# A nanobody against bacterial ribosomal protein uL24

The surface this nanobody covers on uL24, a protein of the bacterial large ribosomal subunit, is built mostly from β-strands and an adjoining loop. It offers a hydrophobic patch around a phenylalanine and, alongside it, a stretch bearing several arginines. Nothing here rests on a binding experiment: every structure and every effect is a prediction.

Target sequence: MHVKKGDKVKVISGKDKGKSGVITHAFPKDNKVVIDGVAMAKRHLKGSAGKVGRIVERPRPIDASNVQKIEK

Starting nanobody: QVQLVESGGGLVQAGGSLRLSCAASGRTYSIFQAGWFRQAPGKEREFVAVVSWIGGSTDYAHSVKGRFTISRDNAKNTVYLQMNSLKPEDTAVYYCAVESVWSRPGEFQYWGQGTQVTVSS

Residues are numbered sequentially along each chain, not by an antibody scheme. At the start, CDR3 supplies most of the interface. Its V101 and W102 cover the patch around target F27 and P61, E99 forms a salt bridge with target R58, and its backbone hydrogen-bonds to target R58 and R43. CDR1 lies against target H25, F27 and R58, while CDR2 reaches target T24.

Each mutant is built on, and compared with, the template, meaning the best design so far. All edits are in the nanobody.

## 1. V101I and E107Y

These CDR3 edits are predicted to weaken binding sharply. In the template, V101 nestles among target H25, F27, V34 and P61, with a backbone hydrogen bond to R58, while E107 only grazes target R43. The mutant has no reliable placement on the target. Isoleucine's extra carbon may overfill a snug site, but the tyrosine could also be responsible. Neither edit is kept.

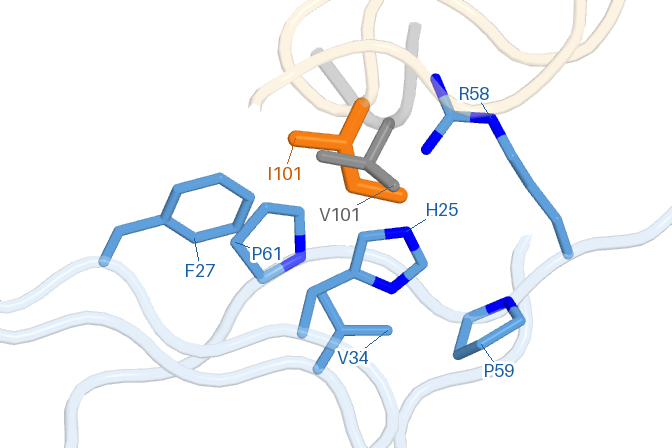
V101I beside target H25, F27, V34, R58 and P61, with the old side chain gray, the new one orange and the target's residues blue. Dashes in these pictures mark polar contacts in a single prediction; the discussion ignores those that don't recur across predictions.

## 2. F32Y

With F32Y in CDR1, predicted affinity is essentially unchanged. Phenylalanine lies against target R58, and tyrosine does the same while also reaching P59. A salt bridge appears between nanobody E46 and target K51, yet the additions bring no net gain. The site seems to accept either ring, and the template stays.

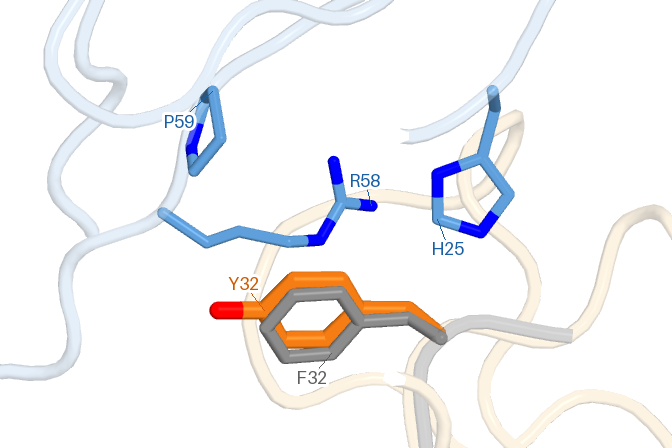
F32Y with target H25, R58 and P59.

## 3. Y29G and W102R

The modelled interaction gets much weaker with Y29G in CDR1 and W102R in CDR3. Both original rings rest on target F27, and W102 also contacts target D30, K32 and P61. The mutant cannot be positioned with confidence. Glycine removes one ring, and arginine replaces the other with a positive charge near target K32, so either could plausibly disrupt the patch. Both are dropped.

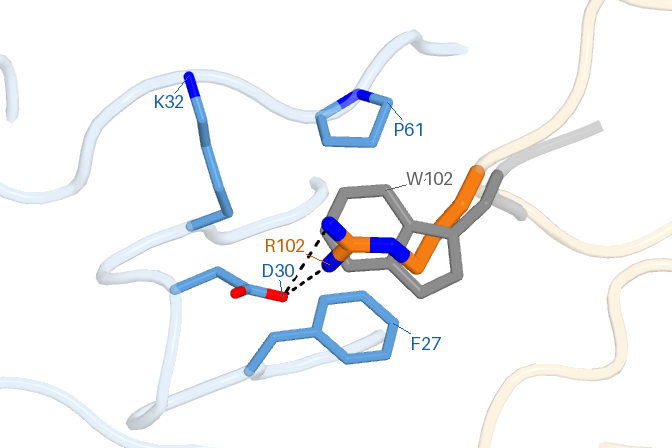
W102R with target F27, D30, K32 and P61.

## 4. W102I and E107A

Predicted affinity decreases steeply for this CDR3 pair, which is discarded. No dependable complex emerges in which to inspect the new side chains. Since E107 only brushes target R43, the likelier cause is the loss of W102: isoleucine is hydrophobic but lacks the broad face that spans target F27 and P61. The pairing leaves this unproven.

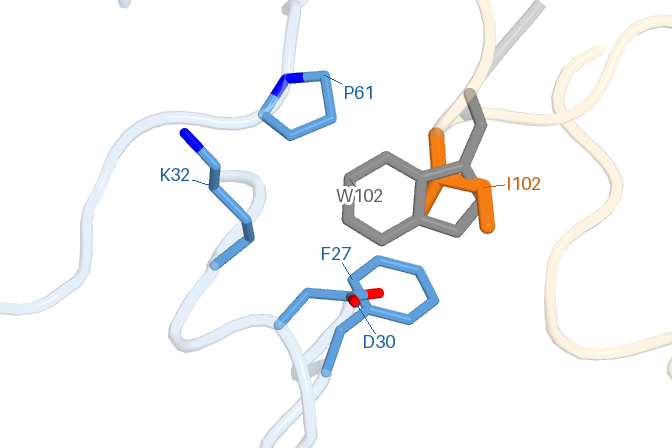
W102I with target F27, D30, K32 and P61.

## 5. R104G

R104G in CDR3 is predicted to weaken binding. R104 lies against target R43 despite their shared positive charge, whereas glycine loses that contact and only skims target R58. The arginine's packing may outweigh the repulsion, or glycine may leave the loop too flexible. The template keeps R104.

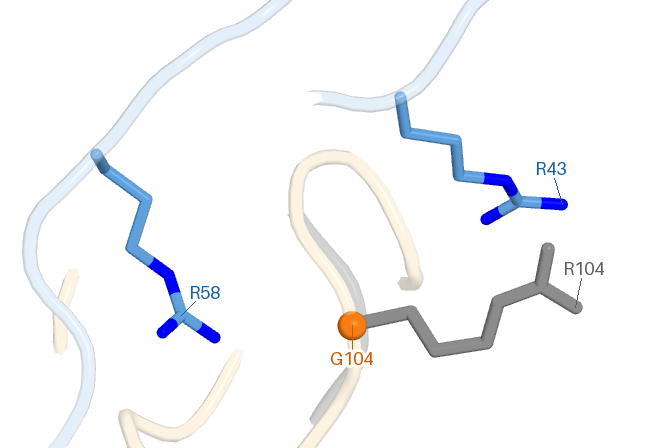
R104G with target R43 and R58.

## 6. Y29E and I54P

Combining Y29E in CDR1 with I54P in CDR2 makes the modelled interaction stronger. E29 lies against target F27 as the tyrosine did, and P54 takes over isoleucine's contact with target T24, so the contacts do not explain the gain. Proline might stiffen CDR2, and glutamate might suit a positively charged target, but their effects cannot be separated. This mutant becomes the template.

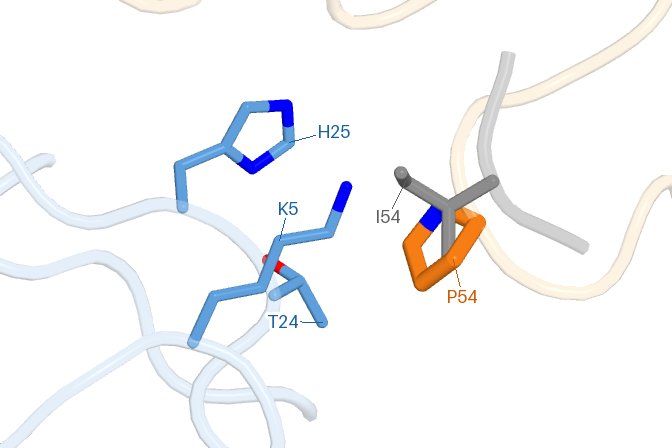
I54P with target K5, T24 and H25.

## 7. S30D

S30D in CDR1 leaves predicted affinity about where it was. Serine sits against target F27, while aspartate makes only glancing contact. Nanobody E29 also loses its contact with F27, and nanobody F32 gains one with target P59. This edge of the interface appears to tolerate a small charged residue without benefiting from it, and the edit is not kept.

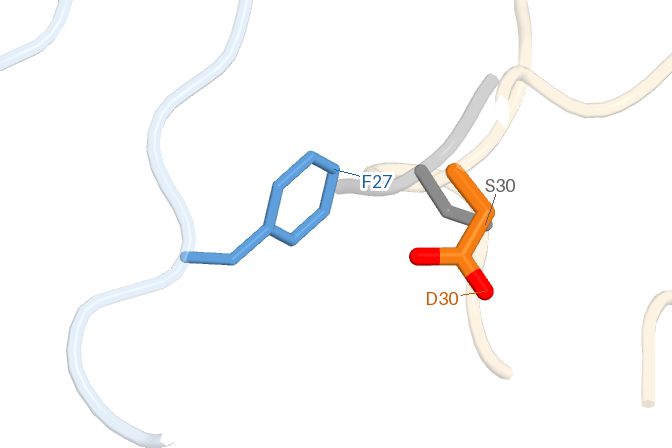
S30D with target F27.

## 8. S30I

Predicted affinity decreases with S30I. Isoleucine contacts target F27 just as serine does, so the larger hydrophobic side chain finds no new partner. The contacts offer no clear cause, though a bulky, branched residue may fit this part of CDR1 poorly. Serine stays.

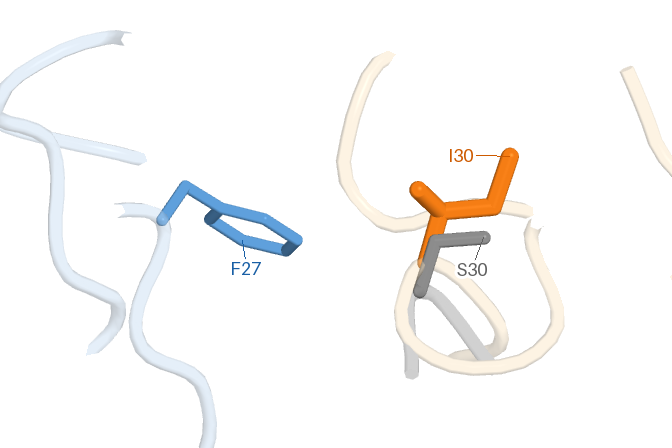
S30I with target F27.

## 9. F32Y and S100E

F32Y in CDR1 and S100E in CDR3 together have no appreciable effect on the modelled interaction. Y32 again adds target P59 to its contact with R58. E100 keeps serine's hydrogen bond to target R58 but forms no salt bridge. That bond comes from the backbone, which may explain why the swap is tolerated.

Elsewhere, nanobody E46 pairs with target K51 and nanobody F47 meets target R54, while E29 leaves target F27. The template is unchanged.

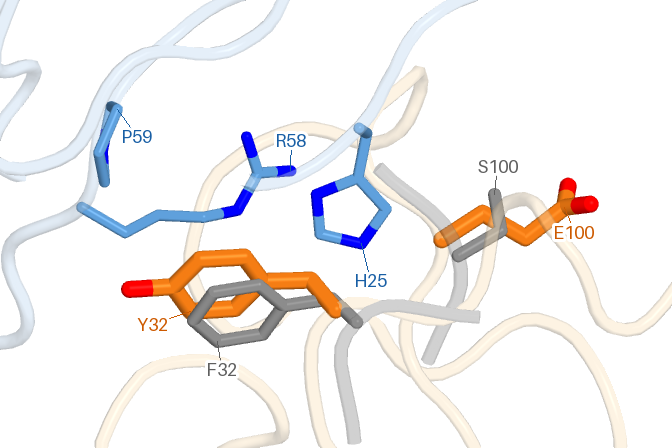
F32Y and S100E with target H25, R58 and P59.

## 10. F32Y and P105V

F32Y with P105V in CDR3 is predicted to strengthen binding. Y32 stays against target R58. V105 preserves proline's contacts with target A41, R43 and R58, including the backbone hydrogen bond to R43, and also reaches V56. Nearby, nanobody E99 now lies along target R58, and the S103 backbone gains a hydrogen bond to target R60.

F32Y made little difference in earlier mutants, so valine is the likelier source of the gain, although it is not tested alone. It may fill the hydrophobic site better and let CDR3 settle closer. Both edits enter the template.

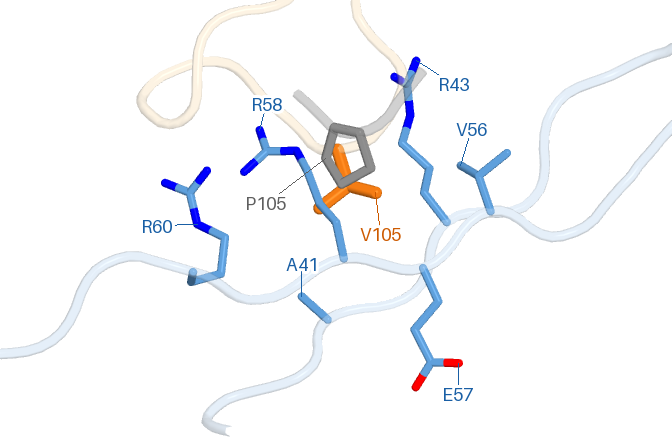
P105V with target A41, R43, V56, R58 and R60.

## 11. E107D

Predicted affinity holds steady with E107D in CDR3. Glutamate hardly reaches target R43, whereas aspartate forms a salt bridge with it, and nanobody Y32 picks up target P59. An ion pair at the edge of an interface may earn little because both charges are already well solvated by water. E107 is retained.

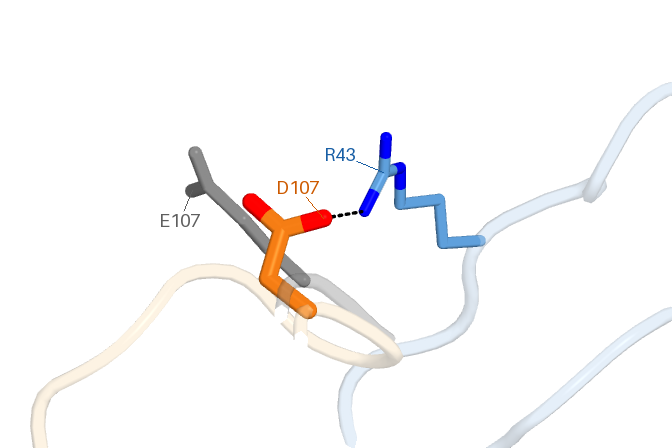
E107D with target R43.

## 12. S30Y and E107Q

The modelled interaction gets weaker with S30Y and E107Q. Y30 rests on target F27 as serine did, and Q107 remains at the fringe of target R43. Nanobody E29 loses F27, and new contacts from Y32 to target P59 and F47 to target R54 do not compensate. Bulk at position 30 would fit the S30I result, but the lost negative charge at 107 may also matter. Neither edit is carried forward.

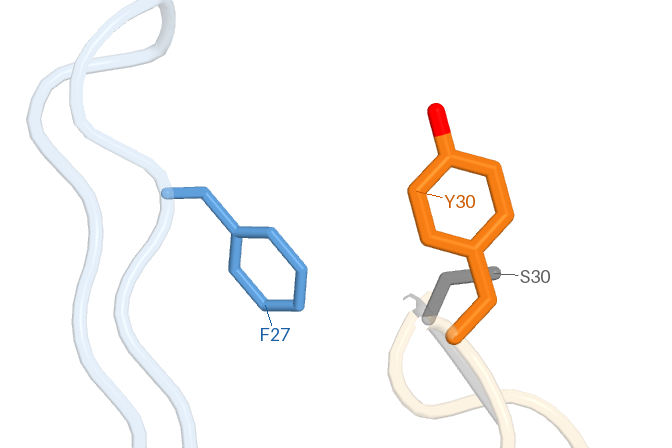
S30Y with target F27.

## 13. E29V and Y32E

This CDR1 pair is predicted to weaken binding greatly. In the template, E29 touches target F27 and Y32 lies against target R58, but the mutant's position on the target is too uncertain to assign contacts. Glutamate might seem a natural partner for R58, yet it removes the ring that both phenylalanine and tyrosine provide. That loss is a plausible cause, though V29 may contribute. The template stands.

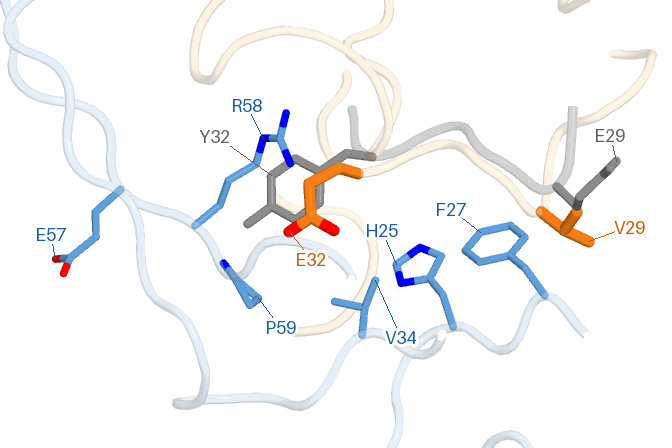
Y32E and E29V with target H25, F27, V34, R58 and P59.

## 14. W102F

With W102F alone, predicted affinity decreases. Phenylalanine keeps tryptophan's contacts with target F27 and P61 but no longer reaches target K32. Nanobody P54 also loses target T24, while E46 gains target A49. Together with the arginine and isoleucine mutants, this suggests that the site needs a large aromatic face, which phenylalanine only partly supplies. W102 stays.

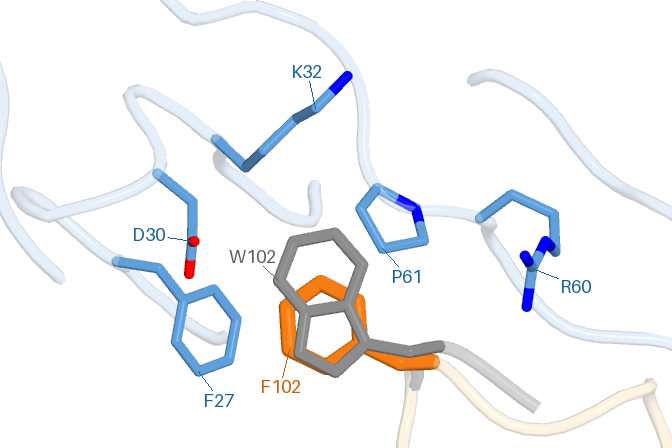
W102F with target F27, D30, K32 and P61.

## 15. S30V and R104H

S30V and R104H make the modelled interaction weaker. V30 keeps only a faint contact with target F27, and nanobody E29 loses its own. H104 removes the close approach of like charges at target R43 but merely grazes R43 and R58. Nanobody Y32 and F47 gain target P59 and R54, respectively.

Each edit echoes an earlier loss, S30I or R104G, so either or both may be responsible. Neither is adopted.

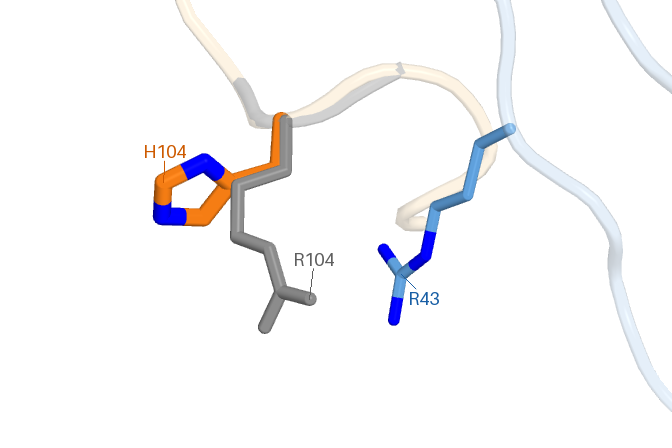
R104H with target R43.

## 16. E99L and S100D

A large decrease in predicted affinity follows these neighbouring CDR3 edits. L99 still lies against target R58 but cannot form glutamate's salt bridge, and D100 loses the backbone hydrogen bond to the same arginine. The bond from nanobody S103 to target R60 and the contact from E29 to target F27 also disappear. A salt bridge from E107 to target R43 and a contact from Y32 to target P59 do not make up for them.

The polar network around target R58 appears important, although the blame cannot be divided between the edits. Both are set aside.

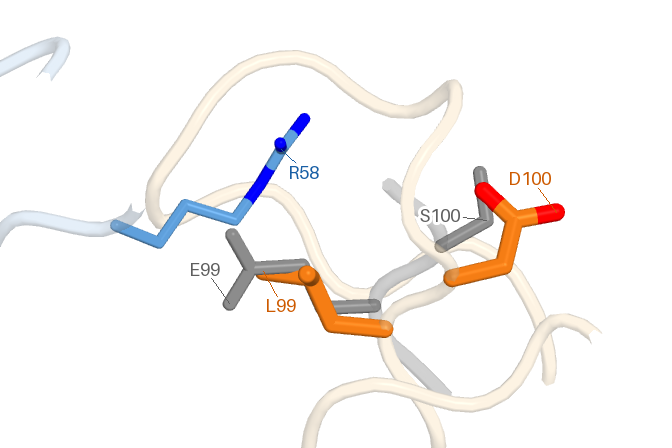
E99L and S100D with target R58.

## 17. P54I and V105I

Restoring isoleucine at 54 and enlarging valine at 105 is predicted to weaken binding. I54 touches target T24 and H25, as P54 does in the template, and I105 keeps all of valine's partners. However, nanobody E99 no longer lies along target R58, and S103 loses its backbone bond to target R60, both features that arrived with mutant 10. The larger residue at 105 may nudge CDR3 outward, or the loss of proline may loosen CDR2. The template keeps P54 and V105.

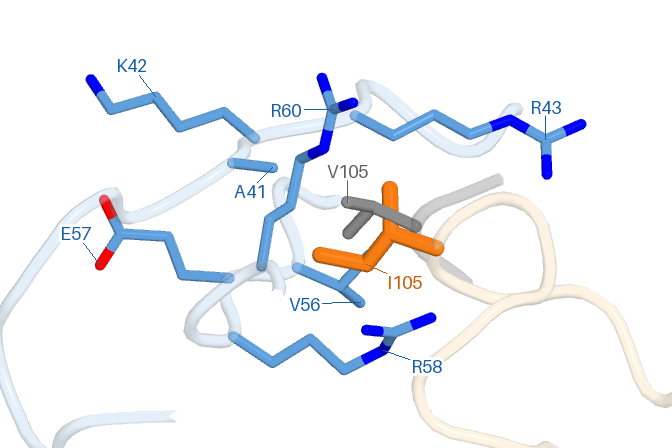
V105I with target A41, R43, V56, R58 and R60.

## 18. S52K

Predicted affinity increases with S52K in CDR2. Neither serine nor lysine makes a persistent contact with the target, so the contacts leave this result unexplained. An indirect effect on the shape of the nanobody's loops is possible but speculative. The edit joins the template.

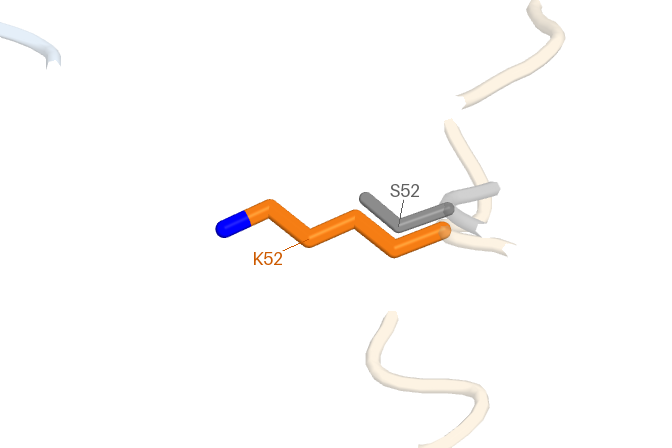
S52K, with no target residue near enough to be drawn.

## The best design and what the target favors

Mutant 18 is the best design overall, carrying Y29E, F32Y, S52K, I54P and P105V. It is predicted to bind much more strongly than the starting nanobody, with moderate confidence in the modelled interface.

Final nanobody: QVQLVESGGGLVQAGGSLRLSCAASGRTESIYQAGWFRQAPGKEREFVAVVKWPGGSTDYAHSVKGRFTISRDNAKNTVYLQMNSLKPEDTAVYYCAVESVWSRVGEFQYWGQGTQVTVSS

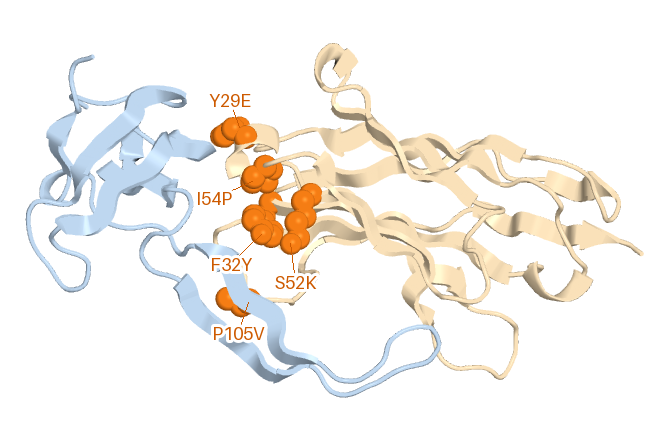
The final complex, with the target pale blue, the nanobody pale orange and side chains that differ from the start as orange spheres.

The predictions favor an interface carried by CDR3. Over target F27, K32 and P61, they favor tryptophan at nanobody position 102, with the compact V101 beside it. Around target R58, they favor glutamate at 99, an aromatic ring at 32, and a CDR3 backbone that can hydrogen-bond to R58 and R60. Valine at 105 appears to suit the site formed by target A41, R43 and V56, and arginine at 104 does better than the replacements tried, despite the nearby positive charge.

Outside CDR3, the predictions favor a small polar residue at 30, E29 and P54 as a pair, and lysine at 52 for reasons that remain unclear. They argue against shrinking W102, adding hydrophobic bulk at 30 or disturbing the bonds to target R58. Extra salt bridges at the rim bring no predicted gain here, so charge matching alone is a poor guide to this surface.